# Side-chain replacements in an antibody Fv against a DUF1499 protein

The target is a bacterial DUF1499 domain-containing protein: MTLFAGTRPDNLGVYSGRLAPCPNSPNCVSSYSQDAQHGIASLSYDSEPKTAIRLTPRSAIANLKQIIESMPRTNIVKEEENYLYAEFTSKIMGYVDDVEFYVDEEANAIQVRSASRLGESDLGVNRERVETIREKLNELKTNT

The starting antibody Fv is: VH: QVQLQESGPGLVKPSQTLSLTCSFSGFSLSTSLTASGWIRQPSGKGLEWLAYILDDNDKLYNPSLKSRLTISKDTSKNQVSLKITSVTAADTAVYFCARIDEYDLGYWGQGTLVTVSS VL: DIQMTQSTSSLSASVGDRVTITCRASQRINDYLAWYQQKPGKAVKLLIYYEDDLASGVPSRFSGSGSGTDYTLTISSLQQEDFATYFCQQGYILTYTFGQGTKLEIK

This is the structural model for those sequences.
């Protein structure tokens, strides 16, 4: 672990069907948040029957895992049927951001949280990461 | 122009506390995703990292020296300070302040010599 | 404890020469390796970070390479201003650890 890795938070995971809320600091985005600073759209979870094969939480998680493993300086920490947790490490200082995905079948969506361990402003890195993953997920769906 | 300037006592007696200050110009200590701190070089020897303080005030210390080190910053004065307690001759070195960030890396001061002698 | 070893403490070369300086880590450091230039009485200057990326304002004659435990700094055509001591530094193993330095002397 790099000098600037910080400490892995103890609030990661799904509790009462939800990911943890963002703290007050601006270096977190969450699909559960309503405010402009922390809010970000959930990822698509398409269970519509117009495809020949119904999407499942496991197949959605597998797609996300494939995408994350294609991105630089990533580590899959925890993989479950409906939940994925990965660490992303910055190139220069080695800051670690924690990124979680939860397939929320009730909301028909993949909920997401991307948060830095240290610092105040992330200069938009957590938001940019989620949007990059959204783009790659869309590309994967259209190419498969 | 980004500049870092160390200020120190020059001479410190053994067992006393060594105090150092680094003054920054050309950027702010409030800048996001940055760390500022101290590295030293004993005469004819290699560089040894001492401590960093982050933009969010988190502090990181070299584990071998942690019990003797205190780093702090004063954002209003744009200064970072280091104290080293219970100094010995082994603490004689040139002390550099330094700044790193995720976007433009590697600003160091010119160094200030501190000699620990009776 | 991680150790960074620069096997050569001093090199002599002429202007225009290609110079290679080596650094070995006692364990793998995942490319979190930097190179610094030190001149007497001057601020230490970052040259290379993350194994092979040039810091802002560093001339393109400087390059980094390597992986795992073995890393090199190369100066493709040595200039008179390149007379200095060069240090490697790791930032992967919970501390910053530096090599002991390689002094480059220009003939």
């Amino acid at each position: 672990m790099t000098l600037f890795a910080g400490t892995r938070p103890d609030n990661l995971g799904v509790y009462s069907g939800r990911l943890a809320p963002c703290p007050n600091s601006p270096n977190c985005v969450s699909s559960y948040s309503q405010d402009a600073q922390h809010g970000i759209a959930s990822l698509s979870y398409d269970s519509e029957p117009k495809t020949a094969i119904r999407l499942t939480p496991r197949s959605a998680i597998a797609n996300l895992k494939q995408i994350i493993e294609s991105m630089p300086r990533t580590n899959i920490v925890k993989e479950e049927e409906n939940y994925l947790y990965a660490e992303f490490t910055s190139k220069i200082m080695g800051y670690v951001d924690d990124v979680e995905f939860y397939v929320d079948e009730e909301a028909n969506a993949i909920q997401v949280r991307s948060a830095s361990r240290l610092g105040e402003s992330d200069l938009g890195v957590n938001r940019e990461r989620v949007e990059t993953i959204r783009e790659k997920l869309n590309e994967l769906k259209t190419n498969t | 122009q980004v500049q870092l300037q160390e200020s120190g006592p020059g001479l410190v007696k053994p067992s006393q506390t060594l105090s150092l200050t680094c003054s920054f110009s050309g950027f702010s200590l409030s800048t996001s995703l940055t760390a500022s701190g101290w590295i030293r070089q004993p005469s004819g020897k290699g560089l040894e990292w001492l401590a960093y303080i982050l933009d969010d005030n988190d502090k990181l210390y070299n584990p071998s020296l942690k019990s003797r080190l205190t780093i702090s910053k004063d954002t209003s004065k744009n200064q970072v300070s280091l104290k080293i307690t219970s100094v010995t001759a082994a603490d004689t070195a040139v002390y550099f302040c330094a700044r790193i960030d995720e976007y433009d890396l590697g600003y160091w001061g010119q160094g200030t010599l501190v000699t620990v002698s009776s | 404890d991680i150790q960074m070893t620069q096997s050569t403490s001093s090199l002599s070369a002429s202007v225009g020469d290609r110079v290679t300086i080596t650094c070995r880590a006692s364990q793998r450091i995942n490319d979190y390796l930097a190179w610094y230039q030190q001149k007497p009485g001057k601020a230490v200057k970052l040259l290379i970070y993350y194994e092979d990326d040039l810091a802002s304002g560093v001339p393109s004659r400087f390059s980094g390479s390597g992986s795992g435990t073995d890393y090199t700094l190369t100066i493709s055509s040595l200039q008179q201003e390149d007379f200095a001591t060069y240090f490697c530094q790791q930032g992967y193993i919970l501390t910053y650890t530096f090599g002991q330095g390689t002094k480059l002397e220009i003939k």

Numbering runs sequentially along each chain, and antibody residues are marked VH or VL. Every structure here is predicted, and every binding outcome is computed from those models rather than measured.

The site consists mostly of loops. The target's N-terminus lies against CDR-L3, with Leu3 and Phe4 among hydrophobic side chains from both chains. Target residues Ser90 to Tyr95 face CDR-H3, CDR-H1 and VL, while the target loop from Leu118 to Leu123 meets the VH loops. Each variant is compared with its parent, the best design so far.

## VL Tyr49Phe and VL Gly91Leu

Carrying these replacements, the modelled complex appears about as stable as the parent. VL Phe49 rests against target Ile92 as the tyrosine does, suggesting that the hydroxyl is dispensable. VL position 91 only grazes target Thr2 and Leu3 either way. The parent stays.

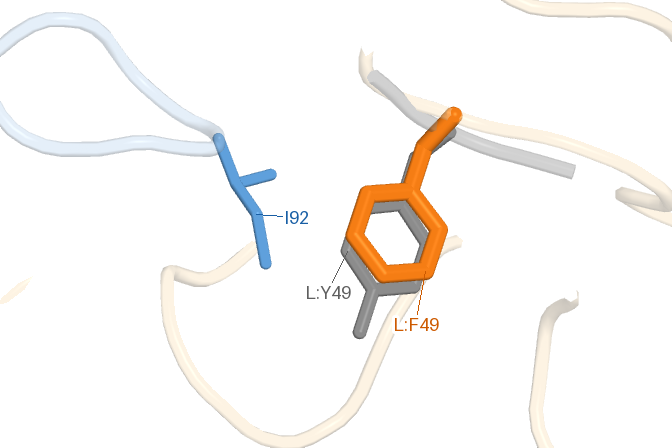
VL Tyr49Phe beside target Ile92, with the old side chain gray, the new one orange and the target blue. The close-ups each come from a single predicted structure, whose polar contacts are dashed; the description keeps to bonds found in a majority of the models.

## VH Leu33Arg and VL Tyr32Trp

This variant is predicted to gain a great deal of affinity. In CDR-H1, VH Arg33 keeps the leucine's contacts with target Tyr95 and Asp122, while its charged tip adds a salt bridge to Asp97 and a hydrogen bond to Ser116. VL Trp32 gives up a hydrogen bond to the target's Ser90 backbone, but its broader ring reaches Thr89 and Lys91 as well as Thr2 and Gly94. Either replacement could drive the gain, and both are carried forward.

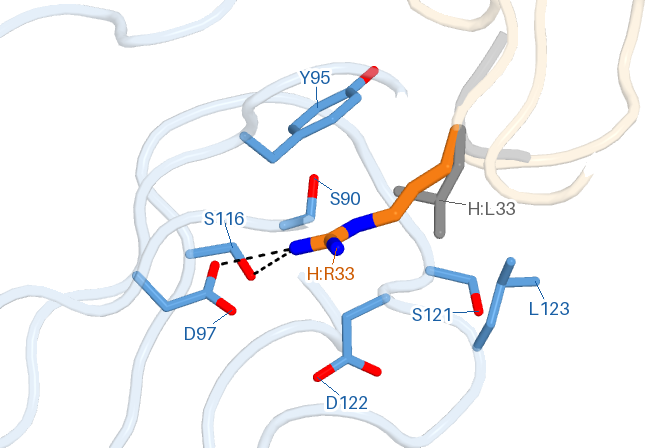
VH Leu33Arg with target Tyr95, Asp97, Ser116 and Asp122.

## VH Asp101Ala

My read of the prediction is that there is probably no real difference in affinity. Whether aspartate or alanine, this CDR-H3 residue hardly meets target Ile92 and Met93, so its charge seems to matter little. The parent is kept.

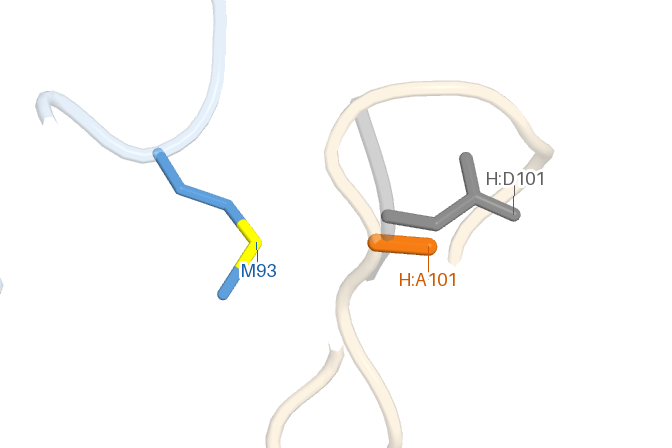
VH Asp101Ala near target Met93.

## VH Arg33Tyr and VH Leu60Met

With this pair, the predicted complex appears far less stable than the parent. VH Tyr33 still lies against target Tyr95 and Asp122 and hydrogen-bonds to the latter's backbone, but the links to Asp97 and Ser116 vanish. VH Met60 preserves the leucine's contacts with target Leu3 and Phe4, making the lost arginine the likelier cause. Neither is kept.

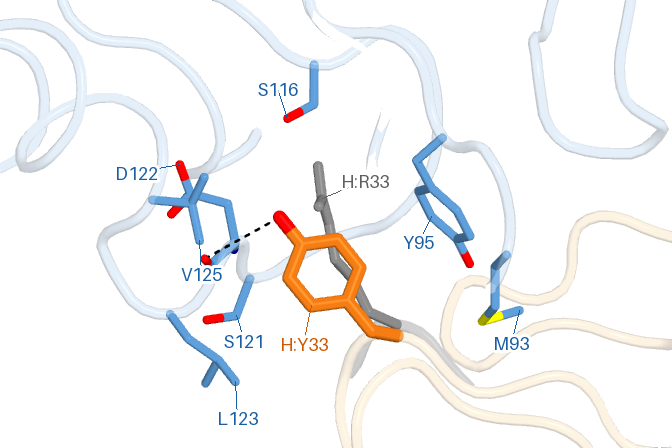
VH Arg33Tyr with target Tyr95, Ser116 and Asp122.

## VH Asp58Thr

The VH Asp58Thr variant is expected to gain affinity. This CDR-H2 position only brushes target Leu118 before and after, so its own contacts do not explain why. Nearby, VH Leu54 gains contact with target Leu118, and VH Asp55 and VH Asp56 engage target Glu120. Removing a negative charge may help this acidic loop settle against an acidic stretch of the target. This becomes the parent.

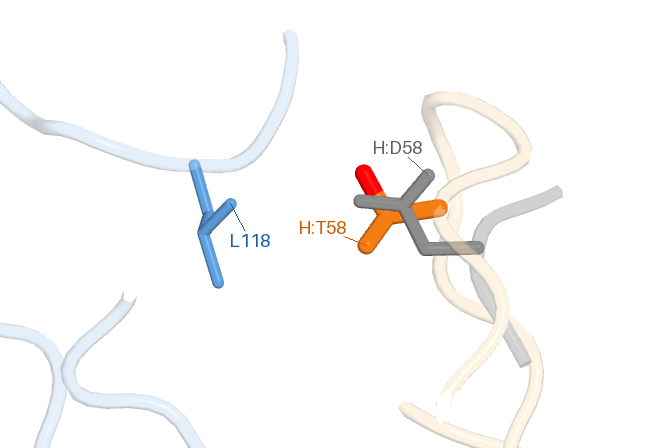
VH Asp58Thr beside target Leu118.

## VH Arg33Gly

I read this prediction as a probable large loss of affinity. Glycine forfeits the salt bridge to target Asp97, the hydrogen bond to Ser116 and the close contact with Tyr95 and Asp122. As a lone replacement, it shows that VH Arg33 matters in the model, although added backbone flexibility may contribute. The arginine stays.

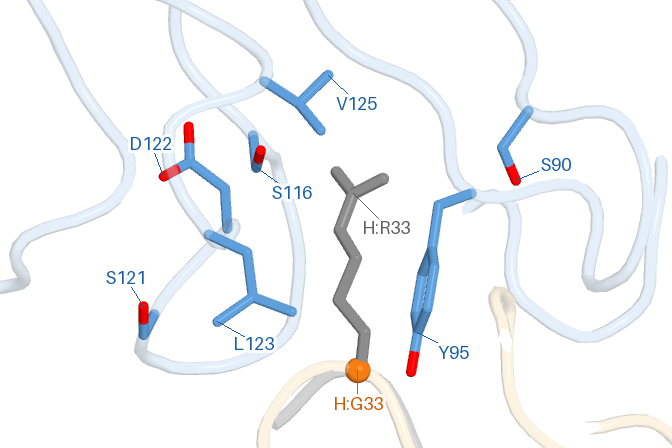
VH Arg33Gly with target Tyr95, Ser116 and Asp122.

## VH Tyr52Glu and VL Tyr49Trp

Carrying both, the computed complex looks much less stable. The VH Tyr52 ring lies against target Leu3 and Phe4, whereas glutamate scarcely reaches Phe4 and brings charge to a hydrophobic patch. VL Trp49 retains contact with target Lys91 and Ile92, while CDR-L3 loses its backbone hydrogen bonds to target Met1. The glutamate is a plausible culprit, but the effects are not separated. Both are dropped.

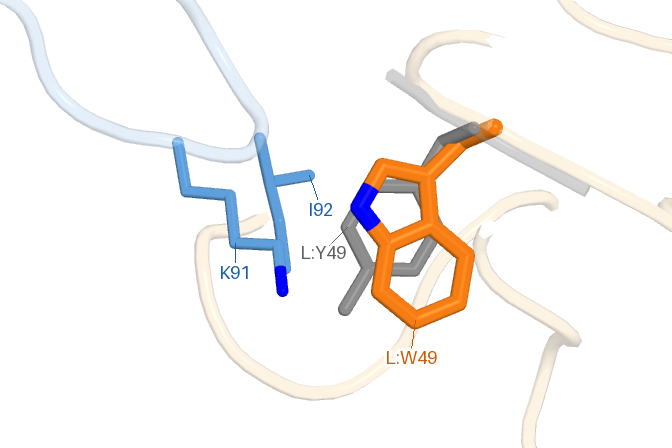
VL Tyr49Trp beside target Lys91 and Ile92.

## VH Thr34Ile and VL Leu94Ile

This variant is predicted to lose affinity. VH position 34 remains at the fringe of target Met93 and Tyr95. VL Ile94 touches target Leu3 but loses the leucine's packing and backbone hydrogen bond with Met1, perhaps because branching nearer the backbone shifts the fit. Neither replacement is tested alone, and the parent stands.

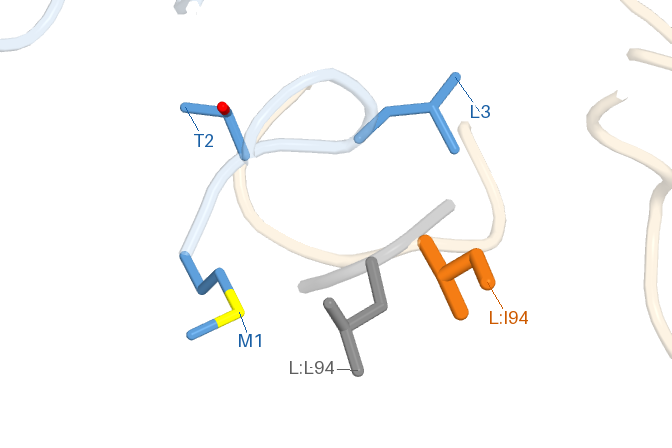
VL Leu94Ile with target Met1, Thr2 and Leu3.

## VL Tyr92Phe

My read here is probably no real change in predicted affinity. Phenylalanine loses the tyrosine's packing against target Met1, but keeps the backbone hydrogen bond to it and adds another to Thr2. Such main-chain pairing needs no hydroxyl, which may explain the tolerance. The parent is unchanged.

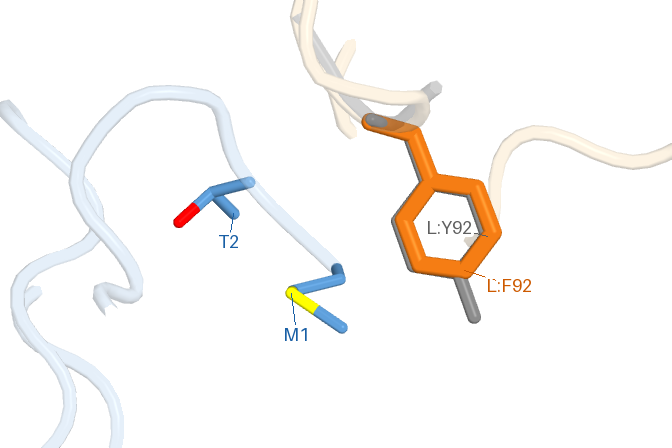
VL Tyr92Phe with target Met1 and Thr2.

## VH Ser32Met and VL Tyr49Trp

With these replacements, the modelled complex appears far less stable. VH Met32 keeps the serine's contact with target Ser121 but loses Leu123. VL Trp49 hydrogen-bonds to the target backbone at Lys91 and Ile92, yet both it and VL Trp32 lose packing against Lys91, and CDR-L3 loosens around target Met1. Extra bulk at either position could be responsible, and neither is retained.

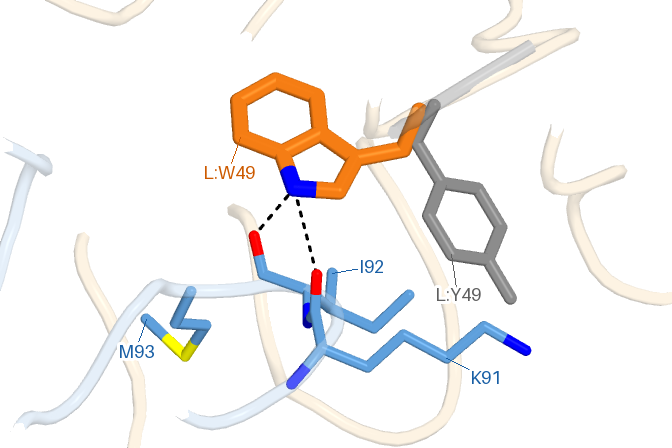
VL Tyr49Trp with target Lys91, Ile92 and Met93.

## VH Arg33Gln and VL Gly91Asn

This variant is expected to lose much of its affinity. VH Gln33 still meets target Tyr95 and Asp122 but, shorter and neutral, makes no link to Asp97 or Ser116. VL Asn91, like the glycine, only skims the target, though nearby contacts with target Met1 are lost. The result fits the other arginine removals, without clearing the asparagine. The parent stays.

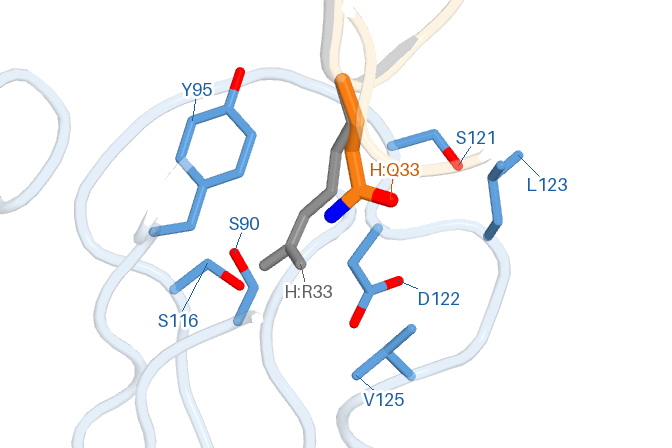
VH Arg33Gln with target Tyr95, Ser116 and Asp122.

## VH Thr58Phe and VL Thr95Asp

I take the prediction to mean a probable loss of affinity. VH Phe58 sits against target Leu118, which threonine only brushes, so added contact is no guarantee of improvement. VL position 95 stays marginal to target Leu3 but now carries a charge, and neighbouring VL Leu94 loses its backbone hydrogen bond to target Met1. Either replacement may be at fault, and both are discarded.

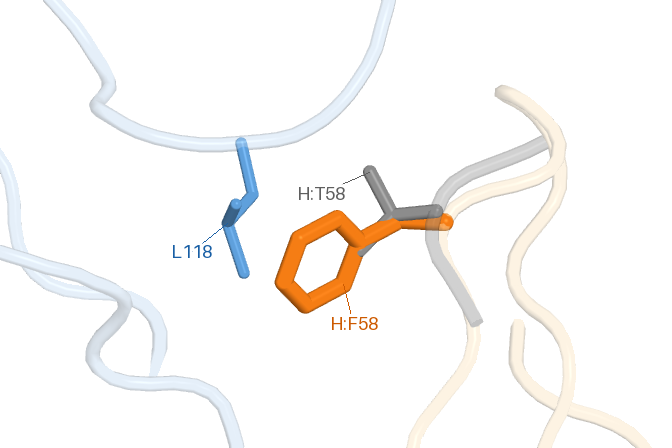
VH Thr58Phe beside target Leu118.

## VH Asp55Glu

Carrying VH Asp55Glu, the predicted complex appears about as stable as the parent. The longer acid keeps the hydrogen bond to the target's Glu120 backbone and adds packing against that residue. Either acid seems to serve, and the aspartate remains.

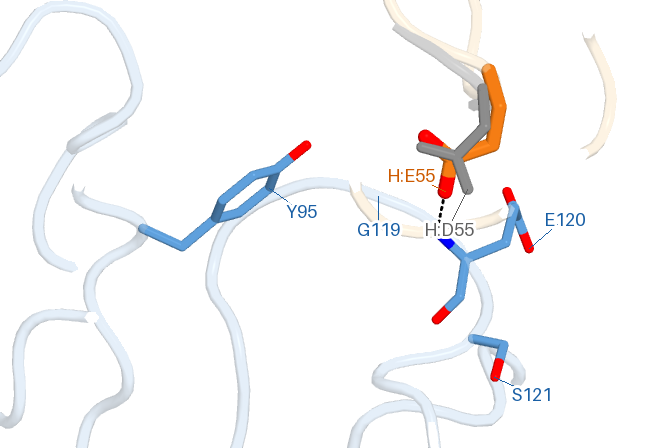
VH Asp55Glu with target Gly119, Glu120 and Ser121.

## VH Ser32Ala and VH Asp101Ala

This variant is predicted to gain affinity. VH Ala32 touches target Ser121 and Leu123 just as serine does, and VH position 101 remains peripheral, so direct contacts offer no explanation. Elsewhere, VH Glu102 gains contacts with target Ser90 and Lys91 and VH Leu54 reaches target Tyr95, while VH Arg33 leaves target Asp122. Since VH Asp101Ala alone is neutral in an earlier parent, the gain may come from VH Ala32 or from the combination. Both are carried forward.

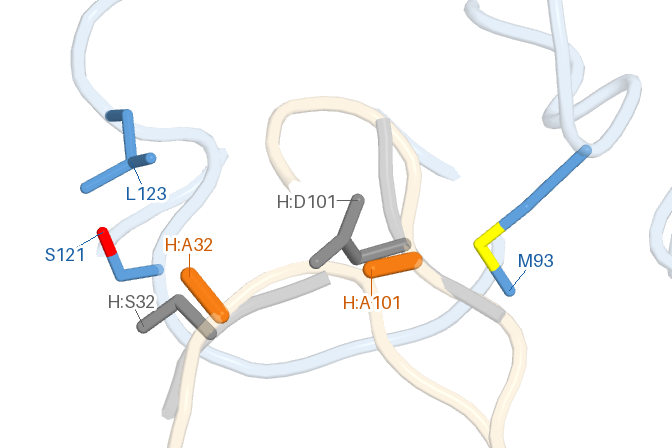
VH Ser32Ala and VH Asp101Ala with target Met93, Ser121 and Leu123.

## VH Ala35Met

My read of the model is that affinity probably falls sharply. Methionine keeps the alanine's contact with target Phe4 and adds Met93. However, VH Trp49, VH Tyr52 and VH Leu54 lose target Leu3, Phe4 and Leu118, respectively, which suggests that the longer side chain overfills a snug pocket. The alanine stays.

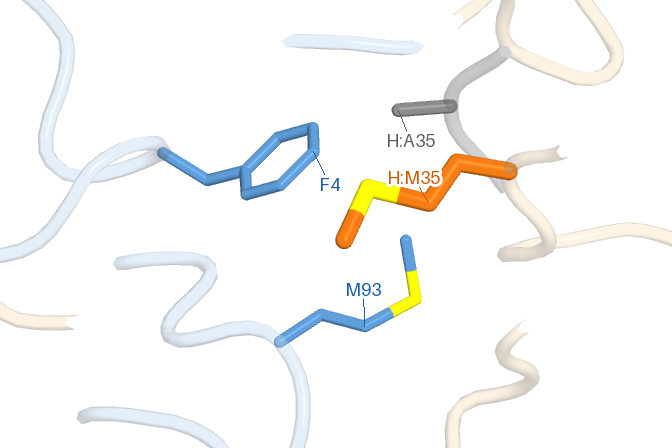
VH Ala35Met with target Phe4 and Met93.

## The resulting design

The best design carries VH Ser32Ala, VH Leu33Arg, VH Asp58Thr, VH Asp101Ala and VL Tyr32Trp. Its interface is confidently modelled, and its predicted binding is far better than that of the start.

Its sequence is: VH: QVQLQESGPGLVKPSQTLSLTCSFSGFSLSTARTASGWIRQPSGKGLEWLAYILDDNTKLYNPSLKSRLTISKDTSKNQVSLKITSVTAADTAVYFCARIAEYDLGYWGQGTLVTVSS VL: DIQMTQSTSSLSASVGDRVTITCRASQRINDWLAWYQQKPGKAVKLLIYYEDDLASGVPSRFSGSGSGTDYTLTISSLQQEDFATYFCQQGYILTYTFGQGTKLEIK

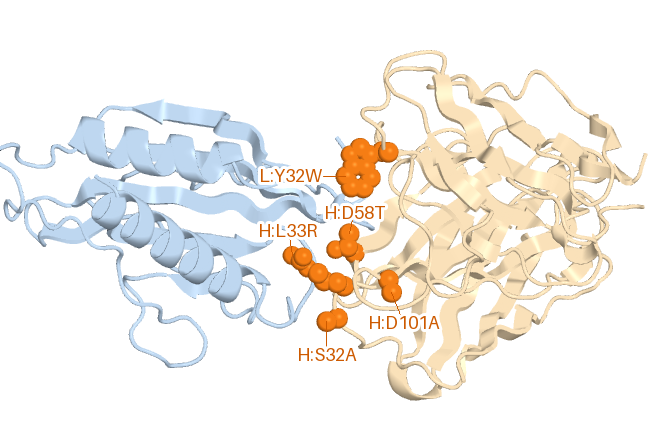
The final complex, with the target pale blue, the binder pale orange and side chains that differ from the start as orange spheres.

## What this target wants

The predictions most clearly favor arginine at VH 33, long enough to lie along target Tyr95 and charged to pair with Asp97. Around target Leu3 and Phe4, they favor a hydrophobic pocket with a small residue at VH 35 and probably an aromatic at VH 52. Threonine is preferred to aspartate at VH 58. Tryptophan at VL 32 and alanine at VH 32 are favored too, though only as members of pairs.

The best model also holds target Ser90 to Met93 with VH Glu102 and pairs target Lys91 with VL Asp53, although neither acid is varied. The predictions argue against removing the arginine or crowding target Phe4. Less certainly, they disfavor an acid at VH 52, tryptophan at VL 49, bulk at VH 32, and replacements that loosen CDR-L3 from the target's N-terminus.